# A nanobody interface with an NlpC/P60 domain

The starting design is a 119-residue nanobody (VHH) whose three CDR loops lie across helices and adjoining loops of its target, an NlpC/P60 domain-containing protein from Gammaproteobacteria. All structures and binding outcomes here are computed predictions, untested by experiment.

Target sequence: MTRQILCALALLTLAGCASTGGSLQKPTPVTSRGDAVDLTERQTVHSILMDQYAKWKGTPHRMGGMSQNGVDCSGLVHRTFLARLGHDIPRTTRRQATVGRTISRDQLRPGDLVFFKTGYKTRHVGIYTGDQQFFHVSSSQGVSLSNLNNRYWASNYWHSRRLSGD

Starting design: EVQLQESGGGLVQAGGSLRLSCAASGRTSSIVAMGWFRQAPGKEREFVAEIRLIGGSTYYADSVKGRFTISRDNAKNTVYLQMNSLKPEDTAVYYCAALLLYKSGYDYWGQGTQVTVSS

Computed backbone of the complex, before any changes:
């Protein structure tokens, strides 16, 4: 004897597309020189980033650092964008995480910022250089080139941002 | 070529103040930032302060925050370092430096000016 089959009609959940009310954050402003490098020029940006890495490779990690005597992750990003590329981006990881627009990992190009959650309340940033690689400051290795497919970096990946262009 | 000349160093008692100046000349249009570094005897040169020439934002080493102020005078291509509440550990040769567009880091430096803070 079947009992109760009444449940077949429920419902229309109106699933609310109610979650569409999320707040839009304004991107953090970026000031650029008129002669700044065009970030859409992929090969040019790649070559500049690889040259910067070669010149800074092994620079030790130092909180608050901005020089080849010691630099932190957002300091390296800031220095590279300001000097090599002509884009004056924010100094801190927190503010760098909100520049430009969000880019999915499969749409990365050289010059996109990649962000990671590397500990309790700890955030990390690097610059995507192409070929699944990113340029950053490792707390243990200093200025390094690492791979997004590495288990540690892949598992800690947070999001990516693109400053300008499509 | 960029040339940098510092001035304003000297001897000062602890708690005192001093103002350093750095005049830039030559091909200054490609300068994107100017900064101050210092080197005490037997130590590595360390960052002190930076001012970015577009937008004017500033950055300071933690050891000098709240005591030192970097500023600029665009009409004279000059940056200043106002140093207040000086301590003996601020004793060093102070160097002005320029960060140029398309360069990897600070490549142009002044000859330095001595700051000595006596107790």
């Amino acid at each position: 004897m079947t009992r109760q089959i009444l449940c077949a009609l429920a419902l229309l959940t109106l699933a609310g597309c109610a979650s569409t009310g999320g707040s839009l954050q304004k991107p953090t402003p970026v000031t650029s020189r008129g002669d700044a490098v065009d970030l859409t020029e992929r090969q040019t940006v790649h070559s500049i980033l690889m040259d910067q890495y070669a010149k800074w490779k092994g620079t030790p990690h130092r909180m608050g650092g901005m020089s080849q005597n010691g630099v932190d992750c957002s300091g390296l990003v800031h220095r590279t964008f300001l000097a090599r590329l002509g884009h004056d981006i924010p100094r801190t990881t927190r503010r760098q995480a909100t520049v430009g627009r969000t880019i999915s990992r499969d749409q990365l190009r050289p010059g996109d910022l990649v962000f990671f959650k590397t500990g309790y309340k700890t955030r990390h940033v690097g610059i995507y250089t192409g070929d699944q690689q990113f340029f950053h400051v490792s707390s243990s290795q200093g200025v390094s080139l690492s791979n997004l497919n590495n288990r540690y970096w892949a598992s800690n990946y947070w999001h990516s941002r693109r400053l300008s262009g499509d | 070529e960029v040339q940098l000349q510092e001035s304003g160093g000297g001897l000062v008692q602890a708690g005192g103040s001093l103002r350093l100046s750095c005049a830039a000349s030559g091909r200054t249009s490609s300068i994107v930032a100017m900064g101050w570094f210092r080197q005490a005897p037997g130590k590595e040169r360390e960052f002190v302060a930076e001012i970015r020439l577009i937008g004017g934002s500033t950055y300071y080493a933690d050891s000098v925050k709240g005591r030192f102020t970097i500023s600029r005078d665009n009409a004279k291509n000059t940056v200043y370092l106002q140093m207040n509440s000086l301590k003996p550990e601020d004793t060093a040769v102070y160097y002005c430096a320029a960060l140029l567009l398309y360069k990897s880091g600070y490549d142009y430096w002044g000859q330095g000016t001595q700051v000595t803070v006596s107790s």

Numbering runs sequentially along each chain and follows no antibody scheme. The binder's CDR1 lies by target Arg33. In CDR2, Glu50 and Arg52 form salt bridges with target Arg79 and Asp88, respectively. CDR3 sets Leu99 against a target helix, while its Tyr102 and Ser104 supply hydrogen bonds. Every edit is to the binder, and each variant is built on the running best.

## The target's Arg33 and Asp88 loops

We begin with Ser29→Phe/Arg52→Ser/Leu101→Gln/Lys103→Gly. Ser29 hydrogen-bonds through its backbone to target Arg33, and Arg52 engages target His78, Leu82 and Asp88. Leu101 rests on target Arg33 and Asp35, while Lys103 grazes target Ala83 and Arg84. Once these edits are in the sequence, predicted affinity is higher, and this becomes the running best.

Gln101 hydrogen-bonds to target Arg33 and Asp35, Ser52 to target Asp88, and binder Glu50 to target His78. Phe29 has no lasting contact, and Gly103 stays peripheral. Neutral polar groups plausibly suit these charged loops, but no single edit can take the credit.

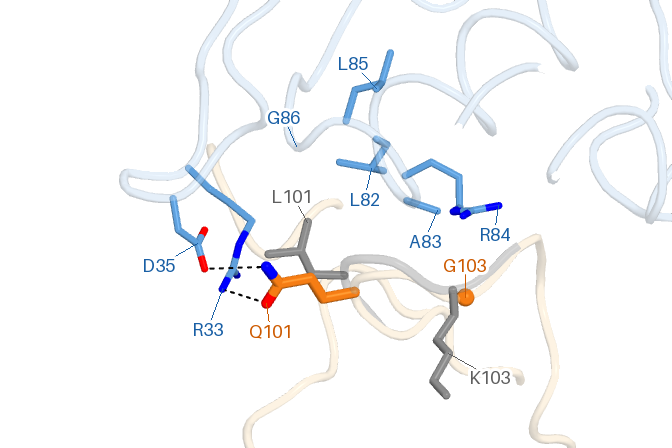
Leu101→Gln and Lys103→Gly near target Arg33, Asp35, Ala83 and Arg84, with old side chains gray, new ones orange and target residues blue. Throughout, dashed lines are the polar contacts of just the one model drawn; the description keeps to bonds found in a majority of the models.

Gly55→Ser adds a side chain where the binder only skims target Thr31 and Asp88. Carrying it, the modelled complex appears more stable than the running best, so the edit is kept. Ser55 rests on target Thr31 and hydrogen-bonds to Asp88, while binder Ser57 loses its own bond to that aspartate. A small hydroxyl well placed beside the carboxylate probably explains the gain.

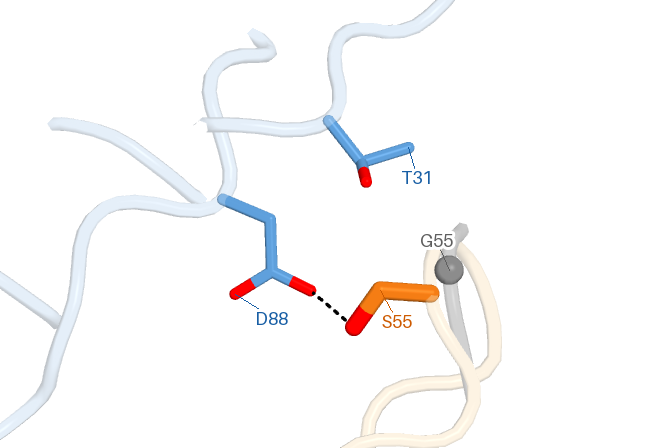
Gly55→Ser with target Thr31 and Asp88.

In Ser55→Arg/Tyr59→Ala/Leu99→Val/Leu100→Ile, that serine changes again. Tyr59 lies against target His78 and Arg91, Leu99 covers target Arg79, Leu82 and Ala83, and Leu100 brushes the same alanine. The change is predicted to hurt binding greatly and is dropped.

Arg55 forms a salt bridge with target Asp88, but Ala59 gives up the tyrosine's packing and Val99 no longer reaches target Leu82. The lost packing may outweigh the new charge pair.

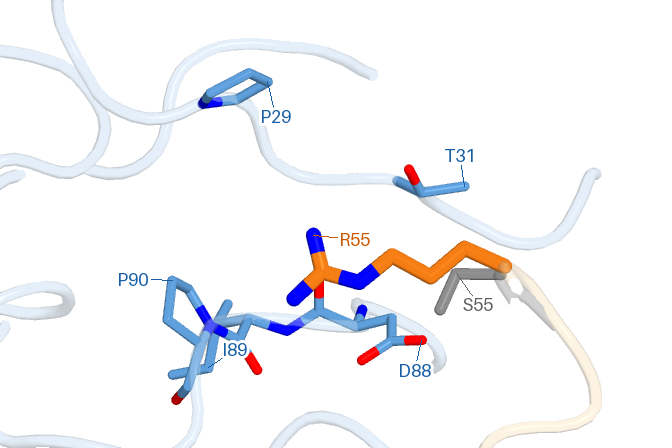
Ser55→Arg with target Pro29, Thr31 and Asp88.

Ile54→Glu replaces a side chain resting on target Arg33 and Leu82. Its computed effect on binding is a large reduction, so Ile54 stays. Glu54 still touches target Arg33, but forms no salt bridge and loses the leucine contact. The site seems to prefer a nonpolar group: an arginine offers a hydrocarbon stem as well as a charge.

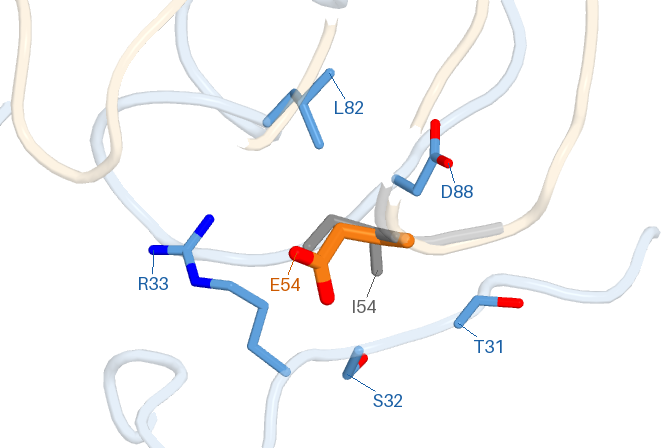
Ile54→Glu with target Thr31, Arg33, Leu82 and Asp88.

Next comes Tyr59→Ile/Gln101→Ser/Gly103→Lys. Tyr59 contacts target His78 and Arg91, Gln101 engages target Arg33 and Asp35, and Gly103 skims target Ala83 and Arg84. With these edits in place, affinity is expected to be higher, and the variant becomes the running best.

Ile59 keeps the tyrosine's partners, Ser101 loses the hydrogen bond to target Asp35, and Lys103 remains peripheral. Binder Ile54 regains target Thr31, while binder Glu50 loses its bond to target His78. These contacts do not readily explain the gain, though they suggest the glutamine's hydrogen bond is dispensable.

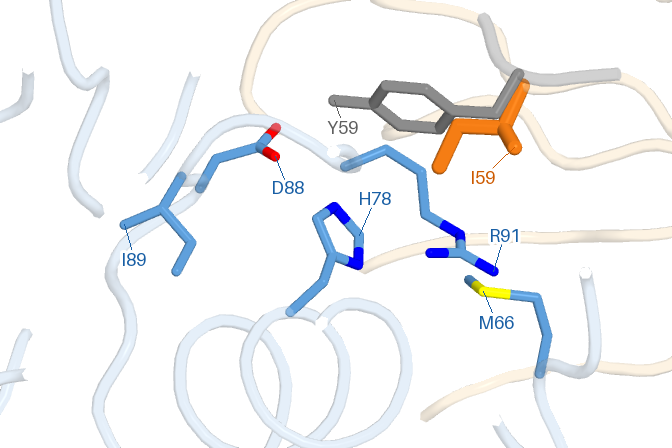
Tyr59→Ile with target Met66, His78 and Arg91.

Val32→Ala/Ser55→Thr/Gly105→Ala alters a valine lying on target Arg33, the serine bonded to target Asp88, and a glycine just within reach of target Trp56 and Arg79. Carrying these edits, the modelled complex appears less stable than the running best, which stands.

Thr55 retains the hydrogen bond and Ala105 gains contact with target Trp56 and Gln68, but Ala32 has no steady partner. Losing the valine's packing is one possible cause.

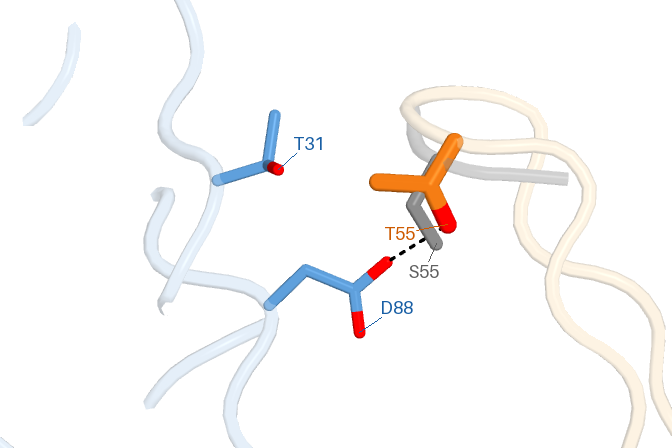
Ser55→Thr with target Thr31 and Asp88.

## The helix face at target Arg79, Leu82 and Ala83

Leu99→Ile moves the branch point of the side chain covering this face. The change is predicted to be roughly neutral for binding, and Leu99 stays. Ile99 holds target Arg79 and Ala83 but releases Leu82, which binder Ile54 now touches. Similar size and hydrophobicity, perhaps with that compensation, may explain the tolerance.

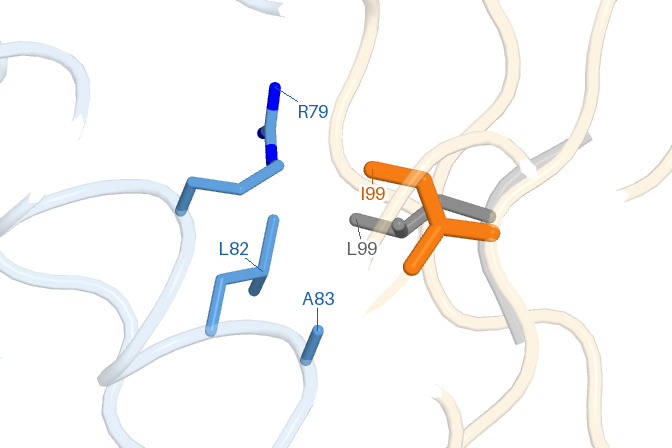
Leu99→Ile with target Arg79, Leu82 and Ala83.

Leu99→Trp puts an aromatic side chain on the same face. Judged against the running best, its predicted effect on binding is a large reduction, and it is discarded. No reliable bound arrangement emerges, so new contacts cannot be read. The indole is probably too bulky for the space leucine fills.

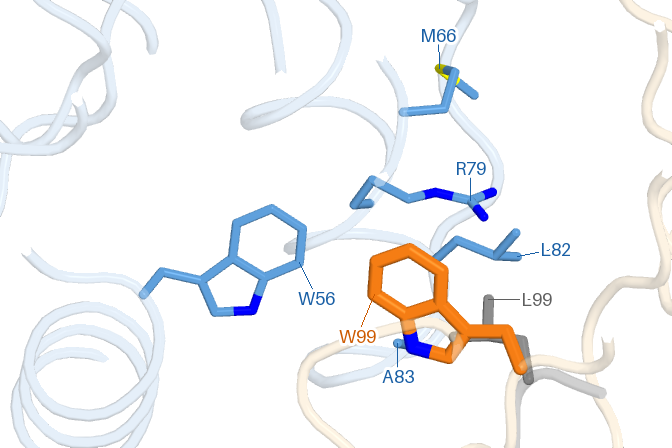
Leu99→Trp with target Trp56, Met66, Arg79, Leu82 and Ala83.

Leu99→Asp/Gly105→Asp/Tyr106→Arg changes that leucine along with Gly105, loosely near target Trp56 and Arg79, and Tyr106, loosely near target Met66 and Arg79. Once these edits are in, predicted affinity is far lower, and none is kept.

Asp99 forms a salt bridge with target Arg79, but binder Glu50 loses its own. The leucine's packing disappears, as do binder Ser104's backbone bonds to target Gln52 and Trp56. The new charge pair seems merely to replace an existing one while other contacts are lost.

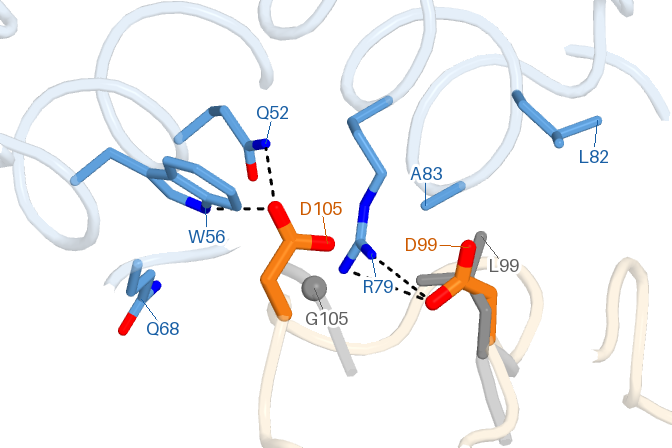
Gly105→Asp and Leu99→Asp with target Gln52, Trp56, Gln68 and Arg79.

## Across the CDR loops

Consider Ser52→Asp/Ser104→Arg/Tyr106→Phe. Ser52 bonds to target Asp88, Ser104 engages target Gln52, Lys55 and Trp56, and Tyr106 grazes target Met66 and Arg79. Carrying these edits, the modelled complex appears far less stable than the running best, and they are set aside.

The binder's placement becomes uncertain. Asp52 may repel target Asp88, or Arg104 may crowd a close backbone approach, but the variant cannot separate these possibilities.

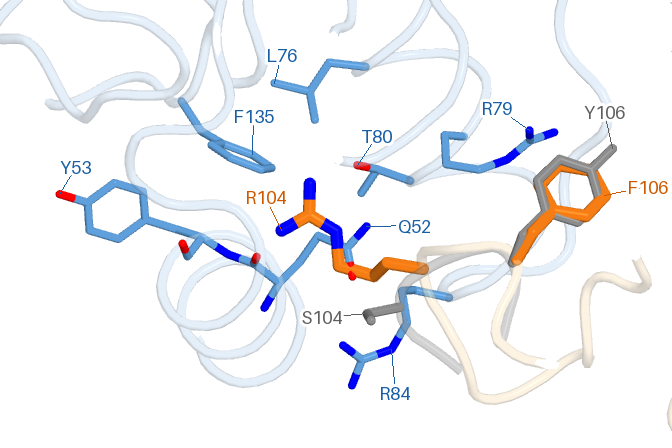
Ser104→Arg and Tyr106→Phe, laid onto the earlier design's pose, with target Gln52, Tyr53, Arg79 and Arg84.

In Ala33→Leu/Ile54→Arg/Ile59→Val/Tyr102→Asn, the outgoing alanine skims target Leu82. Ile54 rests on target Thr31 and Arg33, and Ile59 on target His78 and Arg91. Tyr102 hydrogen-bonds to target Arg33 and Asp35 and, through its backbone, to target Ala83 and Arg84. The change is predicted to hurt binding severely and is not adopted.

No dependable pose is found. Plausibly, asparagine is too short to preserve the tyrosine's network, and Arg54 brings positive charge too near target Arg33.

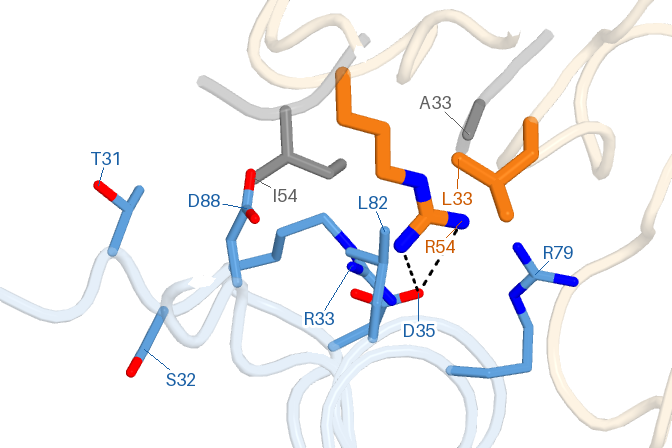
Ile54→Arg and Ala33→Leu with target Thr31, Arg33, Arg79 and Leu82.

Ser52→Asp/Ser55→Gly/Leu99→Thr replaces the serines bonded to target Asp88 and the leucine on the helix face. The computed effect on binding is a large reduction, leaving the running best unchanged. Without a trustworthy pose, we can only infer that target Asp88 loses its donors and faces a like charge, while threonine covers less of the helix.

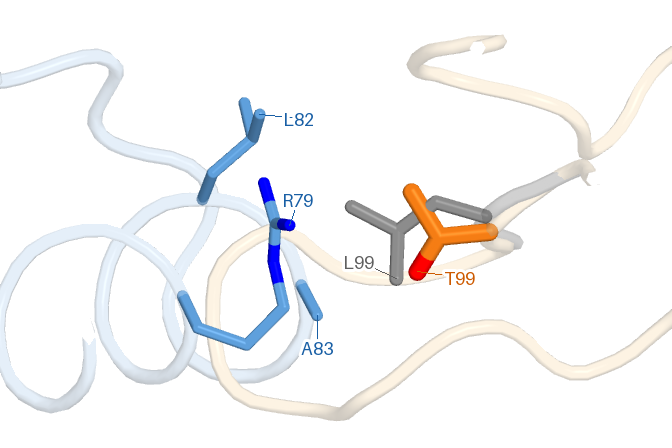
Leu99→Thr, laid onto the earlier design's pose, with target Arg79, Leu82 and Ala83.

Ile54→Asp/Leu99→Lys/Ser104→Thr/Tyr106→Glu involves the isoleucine on target Thr31 and Arg33, the helix-facing leucine, the serine bonded to target Gln52 and Trp56, and a peripheral tyrosine. With these edits in the sequence, affinity is expected to be much lower, and they are dropped.

Again the bound geometry is unresolved. Placing charges at nonpolar packing positions is a likely cause, consistent with the glutamate result at binder position 54.

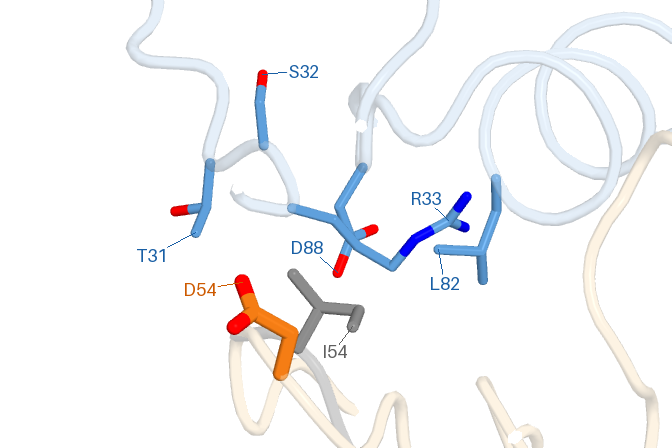
Ile54→Asp, laid onto the earlier design's pose, with target Thr31, Arg33, Leu82 and Asp88.

Ser55→Asp/Lys103→Arg/Gly105→Lys changes the serine on target Thr31 and Asp88, plus two residues that only brush the target's helices. Carrying them, the modelled complex appears far less stable than the running best, which is retained.

The binder adopts a different pose. Asp55 just reaches target Arg91, Arg103 makes a backbone hydrogen bond to target Arg79, and Lys105 grazes target Gln68. Repulsion between Asp55 and target Asp88 could contribute to the shift, as could the added bulk at position 105.

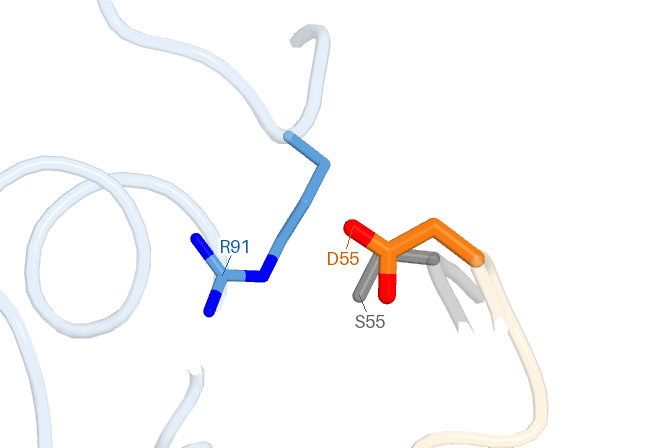
Ser55→Asp with target Arg91, the old binder laid onto the new pose.

Leu100→Gln replaces a residue in only glancing contact with target Ala83. The change is predicted to be about neutral for binding and is not carried forward. Gln100 is equally peripheral, although binder Ile54 loses touch with target Thr31. This side chain probably contributes little to the interface.

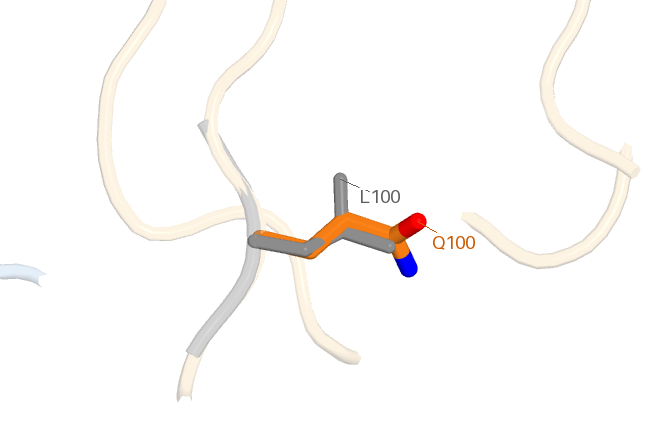
Leu100→Gln, with no target residue close enough to be drawn.

## The interface as a whole

The best design overall is the fifth variant, predicted to bind far better than the start. It carries Ser29→Phe/Arg52→Ser/Gly55→Ser/Tyr59→Ile/Leu101→Ser, with position 103 back at lysine. Of these edits, only Gly55→Ser is tested alone.

Final sequence: EVQLQESGGGLVQAGGSLRLSCAASGRTFSIVAMGWFRQAPGKEREFVAEISLISGSTIYADSVKGRFTISRDNAKNTVYLQMNSLKPEDTAVYYCAALLSYKSGYDYWGQGTQVTVSS

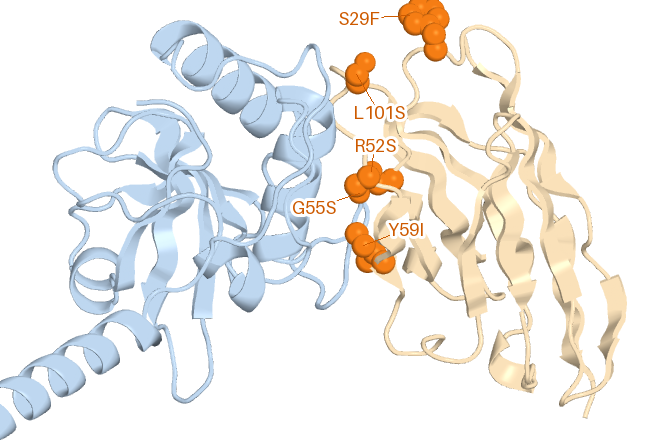
The whole final complex, with the target pale blue, the binder pale orange and side chains that differ from the start as orange spheres.

The predictions favor medium-sized aliphatic side chains at the binder's packing positions: leucine or isoleucine at 99 on the target helix, and Ile54 against target Thr31 and Arg33. Combined edits also suggest keeping Val32 on target Arg33 and Ile59 on target His78 and Arg91.

For polar contacts, they favor small neutral donors, Ser52 and Ser55, facing target Asp88. The best model also keeps Glu50 paired with target Arg79, Tyr102 linking the target's Arg33 loop to the helix, and Ser104's backbone bonded to target Gln52 and Trp56. Binder framework residues Phe37 and Phe47 rest on target Ser67 and Met66, while framework Glu44 and Arg45 engage target Arg62.

The predictions disfavor tryptophan at binder position 99 and glutamate at 54. With less certainty, since the edits come in groups, they also argue against other charges at those positions, acids facing target Asp88, and trading established packing for a new salt bridge.